Nanobody variants against a bacterial DUF1488 domain-containing protein

The starting design is a 116-residue nanobody that sits across a strand, the loop following it and a helical surface of a bacterial DUF1488 domain-containing protein.

Target sequence: MYCEAIHCADTRTIRFAIYPDGLDGPRITAHISEAALRGLEDAPLHDDADLAEACEAHFDCIEAKALERYREAPSRPILLEAEDLSACALPH

Starting design: QLQLVESGGGLVQAGGSLRLSCTASGSVRLAGWFRQGPGKEREFVAYIRWSVGSTYYADSVKGRFTISRDNAKNTLYLQMNSLKSEDTAVYYCAAVARFSVLSIVWGKGTRVTVSS

The two are predicted to dock like this:
């Protein structure tokens, strides 16, 4: 409901932000590909609403991976692909 | 759009306790408290990472203040114990919506006055 990430149709990605150092630290922009989101779901994602719901459903794992990438290379752009989220698709 | 409503401020004697509340209109991923004392800049007090529940505090309040949340009520709390005159400030709730590019959203603040 309150997922306010921005779908970037030109790049087939969803843009979101992370706060690695919390509320008193910097806001860092990150992206996740549509392919990565579709890889997390059992059912097809037909439209932007489905993509937003997938982001909400898997937010904790998506955020954790984005934070990991930030810590590894703080100056490098963050783009999460399907292979980055393989652990999120296997919750057991 | 995310909205935040604070309550619970008031007048309290030094050494006393007070509990602040902040209700959010939607899901958040980070929520916390800042404060601004008379003639001072706004300063960080505490925040919580909503889903995992991990908490972070400014050194000046560690051991005296406890931040918590109630997921069912979508409400953030700040329990303030052993209050001191330097804790006198307007306390602001702050939060970031879940999975969003948006900046921090701020409440209107609630005043806390600690008398000696």
């Amino acid at each position: 409901m309150y997922c306010e990430a921005i779908h970037c149709a030109d790049t087939r990605t969803i843009r979101f932000a992370i706060y690695p150092d919390g509320l008193d630290g910097p806001r860092i922009t990150a992206h996740i590909s549509e392919a990565a989101l579709r890889g997390l779901e059992d059912a097809p994602l037909h439209d932007d609403a489905d993509l937003a719901e997938a982001c909400e459903a898997h937010f904790d794992c998506i955020e954790a991976k984005a934070l990991e990438r930030y810590r590894e290379a703080p100056s490098r752009p963050i783009l999460l692909e399907a292979e980055d989220l393989s652990a999120c698709a296997l919750p057991h | 759009q995310l909205q935040l409503v604070e309550s619970g401020g008031g007048l309290v004697q030094a050494g006393g306790s007070l509990r602040l509340s902040c209700t959010a209109s939607g899901s958040v991923r980070l929520a916390g408290w800042f404060r601004q004392g008379p003639g001072k800049e706004r300063e960080f007090v505490a925040y919580i990472r909503w889903s995992v529940g991990s908490t972070y505090y400014a050194d000046s309040v560690k051991g005296r203040f406890t931040i918590s949340r109630d997921n069912a009520k979508n409400t953030l709390y700040l329990q303030m114990n052993s209050l001191k005159s330097e804790d006198t400030a307007v306390y602001y709730c702050a939060a970031v919506a879940r999975f969003s590019v948006l900046s921090i959203v701020w409440g209107k603040g609630t005043r806390v006055t600690v008398s000696s």

Residues are numbered sequentially along each chain, without an antibody numbering scheme. Of the binder's three variable loops, CDR1 places R29 against target A17, Y19, F59 and E63, while CDR2 reaches the backbone of target Y19 and P20 through R49. In CDR3, R98 pairs with target E56, F99 lies among hydrophobic side chains, and S100 and V101 follow the target strand from R15 to A17. Binder L30, F34, F44, Y47, V96 and I104 surround the target loop from Y19 to D24.

All structures and outcomes here come from computation, not from measurement. Each mutant is compared with the baseline, the best design so far, and its mutation is kept only if it ranks better.

1. I104K, in CDR3, gives a predicted gain and joins the baseline. Both side chains rest against target L23, while binder R49 loses its hydrogen bond to target P20 and binder R98 its packing against target E56. Lysine's hydrocarbon stem can plausibly stand in for isoleucine, but the contacts do not explain the gain.

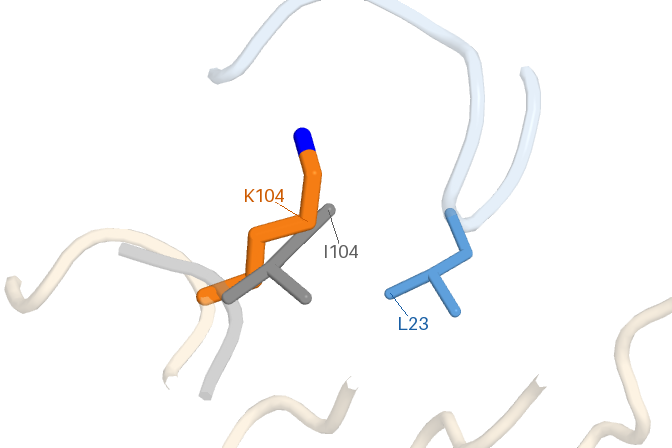
Binder I104K beside target L23, with the old side chain in gray, the new one in orange and the target in blue. Throughout, dashed lines are the polar contacts of just the one model drawn; the discussion ignores those that don't recur across predictions.

2. L102F, also in CDR3, ranks about the same, so leucine stays. Either residue touches target E4 and hydrogen-bonds through its backbone to target Y19. A backbone bond needs no particular side chain, which may be why the ring makes little difference.

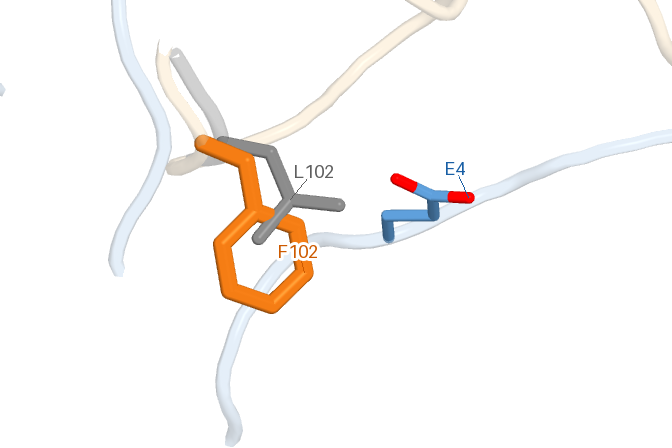
Binder L102F with target E4.

3. R29Q makes the design more likely to bind, by the model, and is carried forward. Glutamine keeps this CDR1 position's hydrogen bond to the target A17 backbone and its packing against target Y19 and F59. It gives up the salt bridge to target E63, which binder R49 takes over. Binder S51 and V96 also gain contacts with target D60 and L23, respectively. A neutral residue here may leave the acid free for a better-placed arginine.

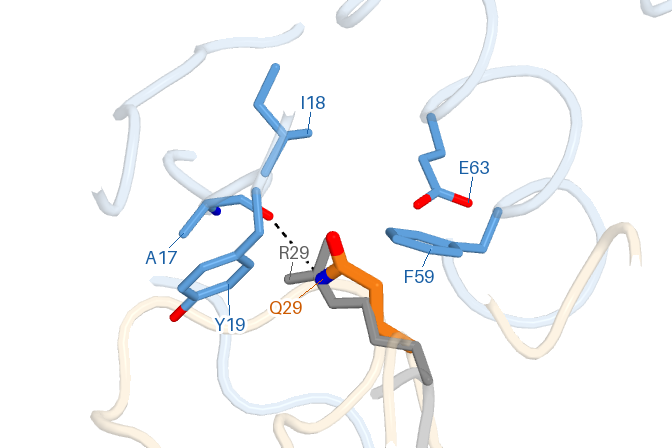
Binder R29Q among target A17, Y19, F59 and E63.

4. R49Y, in CDR2, ranks worse. Tyrosine still hydrogen-bonds to the target backbone at Y19 and adds a bond at G22, but it cannot form the salt bridge with target E63. The charge pair appears to be worth more than the extra hydrogen bond.

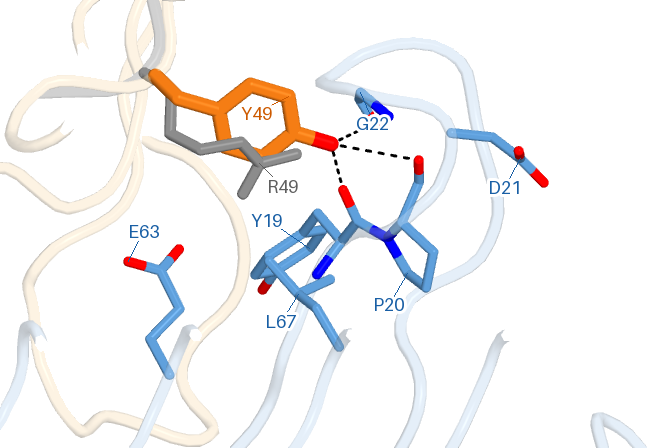
Binder R49Y near target Y19, G22, E63 and L67.

5. S100G brings a predicted loss. Serine touches target E4 and bonds backbone to backbone with target A17, whereas glycine only grazes target Y2 and E4. Binder V101 loses its hold on target R15, F16 and R27, and binder L102 takes up similar contacts. Glycine's flexibility probably lets CDR3 slip along the strand.

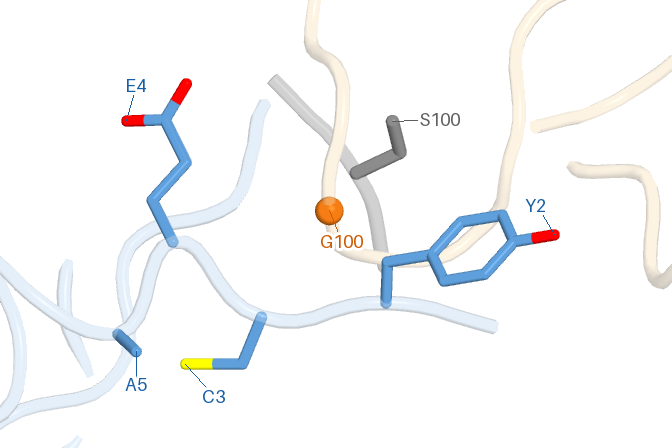
Binder S100G with target Y2, C3, E4 and A5.

6. With F99R, the mutant ranks worse. Phenylalanine makes a backbone hydrogen bond with target A5 and nestles among target residues including I14, F16, I32, C55, F59 and I62. Arginine touches only target A52, and the bond between binder S100 and target A17 disappears. A long, charged side chain seems poorly suited to this hydrophobic patch.

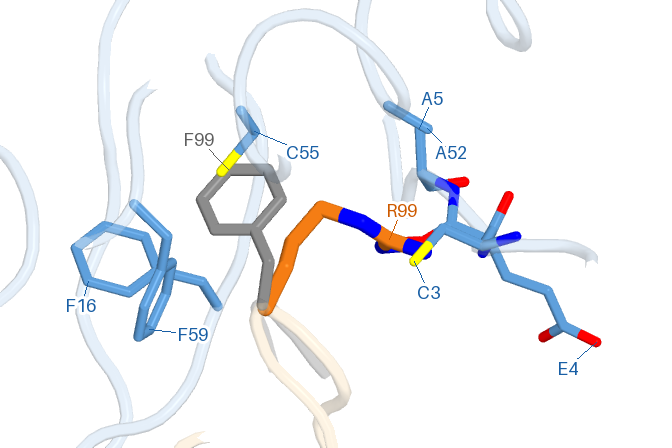
Binder F99R with target A5, F16, A52, C55 and F59.

7. F99V ranks better and becomes part of the baseline. Valine gives up the bond to target A5 and much of the ring's reach, touching just target C55, E56 and F59. Meanwhile, binder R98 gains packing against target E56 and a hydrogen bond to its backbone, and binder Q29 meets target E63. A compact hydrophobic residue may let its neighbours settle more closely against the helical surface.

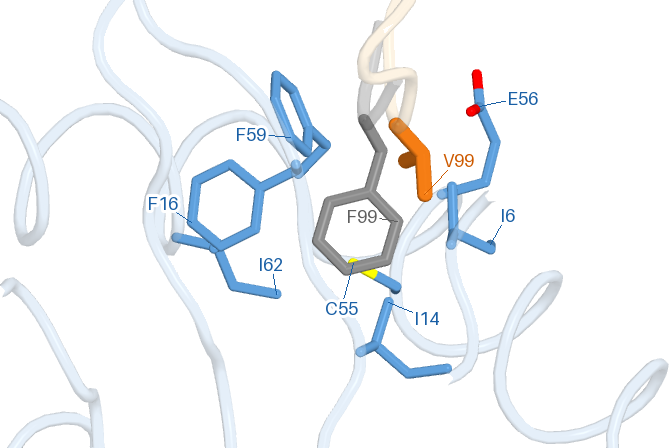
Binder F99V with target F16, C55, E56, F59 and I62.

8. A31M, just after CDR1, is less likely to bind, by the model. Neither residue does more than brush target L23. Binder V96 loses its contact with that leucine, although binder Q29 and L102 gain contacts elsewhere. Methionine may crowd its neighbours, but the contacts give no clear cause.

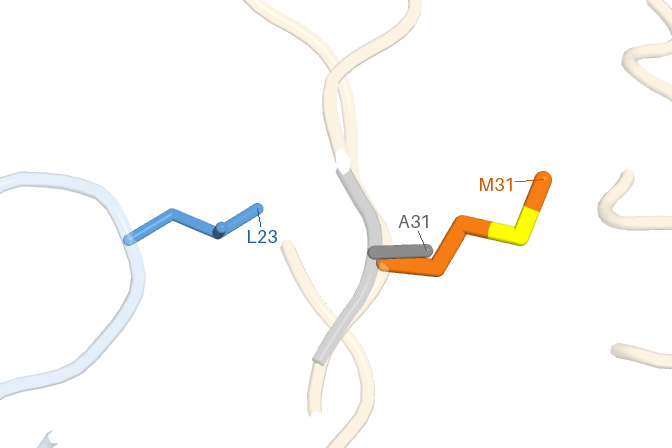
Binder A31M beside target L23.

9. V96F, near the start of CDR3, produces a large predicted loss. The ring touches target Y19 and L23 as valine does, and binder K104 gains a salt bridge to target D24. However, binder R98 loses its salt bridge to target E56, and binder Q29 and F44 part from target E63 and D24, respectively. The added bulk probably shifts how the whole nanobody sits.

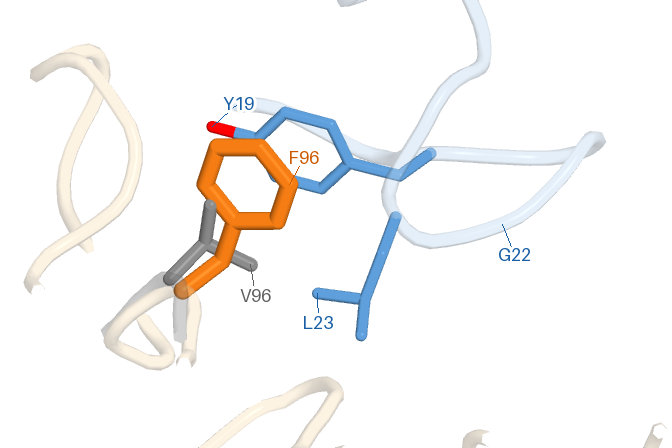
Binder V96F with target Y19, G22 and L23.

10. V96L ranks far worse. Contact with target Y19 and L23 again survives, but binder Q29 leaves target E63, and binder R98 loses both its hydrogen bond and its salt bridge to target E56. Together with the phenylalanine mutant, this suggests that there is little room for anything larger than valine.

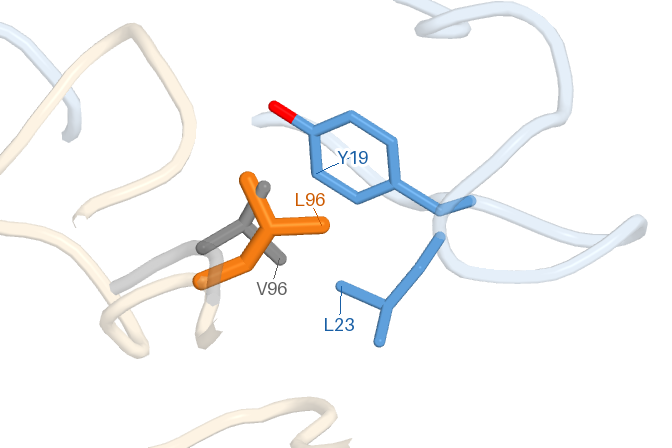
Binder V96L with target Y19 and L23.

11. S100G, now on the baseline carrying V99, ranks worse. The backbone bond to target A17 gives way to a glancing touch on target E4, and binder L102 again moves onto target F16 and A17. Binder Q29 and V96 also lose packing. Seeing the bond vanish in both backgrounds suggests that a side chain can matter by holding the backbone in shape.

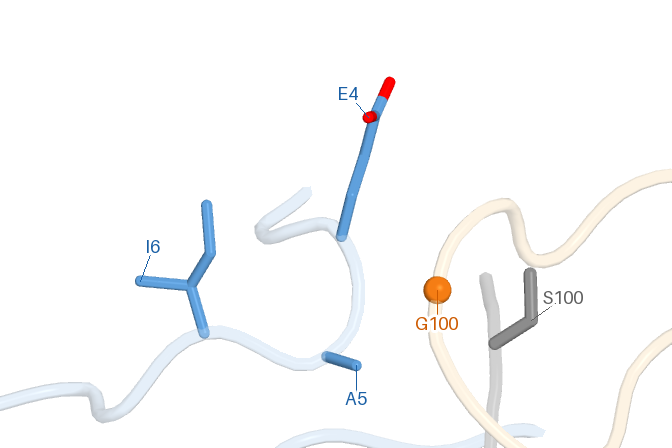
Binder S100G with target E4, A5 and I6.

12. G32F is far less likely to bind, by the model. This framework glycine makes only marginal contact with target L23. The mutant cannot be placed reliably on the target, so its contacts are unknown. A ring here might obstruct the target loop or disturb the nanobody's own packing.

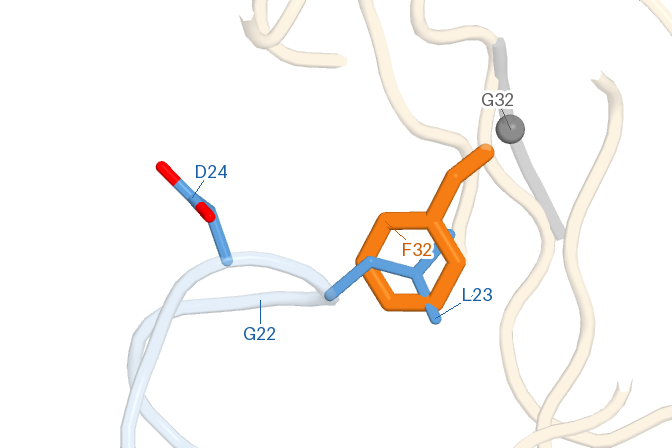
Binder G32F laid onto the earlier design's pose, with target G22, L23 and D24.

13. For S27I, in CDR1, the predicted loss is large. Serine hydrogen-bonds to target E56, whereas isoleucine has no hydroxyl and hardly meets it. Binder R98 also loses its hydrogen bond and salt bridge to that glutamate, suggesting that serine supports a shared polar network.

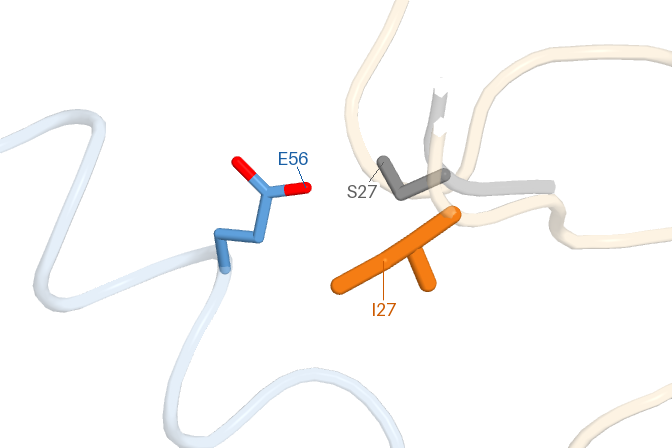
Binder S27I beside target E56.

14. Q29R, which restores the starting residue, ranks far worse. Arginine keeps the contacts with target A17, Y19 and F59 and regains its salt bridge to target E63. Yet binder S27, S51 and V96 lose their respective contacts with target E56, D60 and L23. As the third mutant also suggests, a salt bridge from this position seems to cost more in overall fit than it returns.

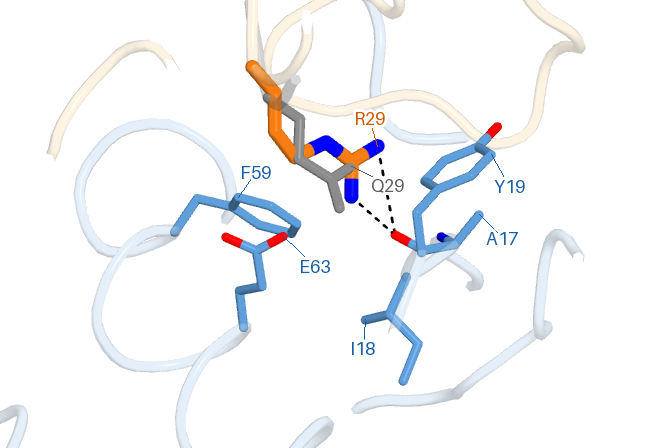
Binder Q29R among target A17, Y19, F59 and E63.

15. S103V, in CDR3, leads to a large predicted loss. Serine hydrogen-bonds to target R27, while valine finds no lasting partner on the target. Binder R98 also loses its contacts with target E56, so the hydroxyl may help to position the wider loop.

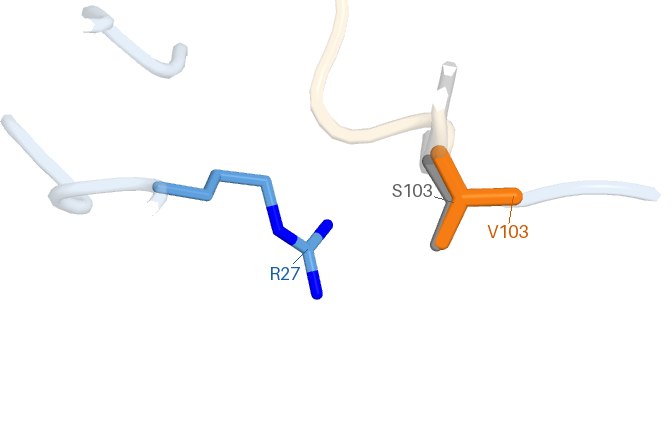
Binder S103V beside target R27.

16. V101W ranks worse. Tryptophan retains the contact with target R15 and the backbone hydrogen bond to target R27, but loses valine's packing against target F16. The broad ring probably fits less closely against the strand than a short, branched side chain.

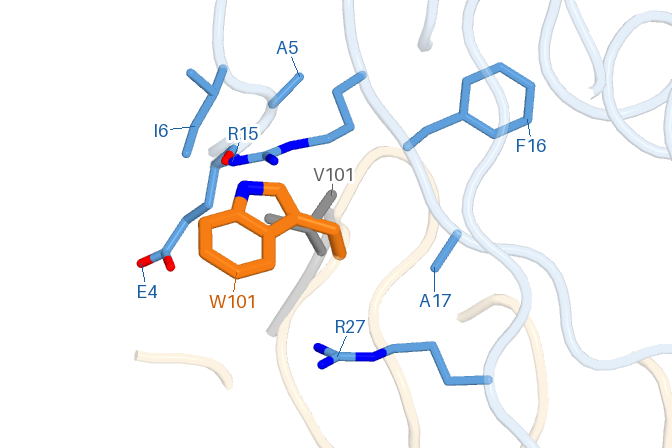
Binder V101W with target R15, F16, A17 and R27.

The best design overall is the seventh mutant, which combines R29Q, F99V and I104K. It ranks far better than the start, and its interface is predicted with confidence.

Final design: QLQLVESGGGLVQAGGSLRLSCTASGSVQLAGWFRQGPGKEREFVAYIRWSVGSTYYADSVKGRFTISRDNAKNTLYLQMNSLKSEDTAVYYCAAVARVSVLSKVWGKGTRVTVSS

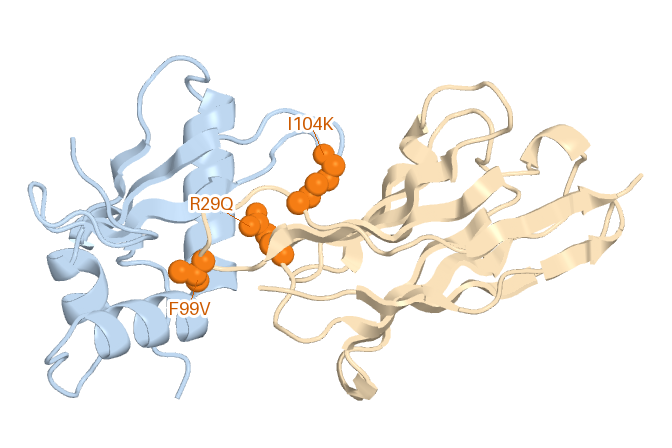
The final complex, with the target in pale blue, the binder in pale orange and the side chains that differ from the start as orange spheres.

On the target's helical surface, the predictions favor a polar network around a compact hydrophobic contact. Binder S27 and R98 engage target E56, R98 also pairs with target D60, and binder R49 and S51 engage target E63. Neutral glutamine is preferred at binder position 29, and valine at 99, against target C55 and F59.

Along the target strand and at nearby R27, they favor small binder residues: S100 for the backbone bond to target A17, V101 against target R15 and F16, and S103 for its hydrogen bond to target R27. The target loop from Y19 to D24 rests against binder L30, F34, F44, Y47, V96 and K104, although the first four of these are untested by mutation.

The predictions argue against extra bulk at binder positions 31, 32, 96 and 101, arginine at 29 or 99, glycine at 100, loss of the charge at 49, and hydrophobic replacements for the serines at 27 and 103. They favor side chains that make their own contacts while leaving those of their neighbours in place.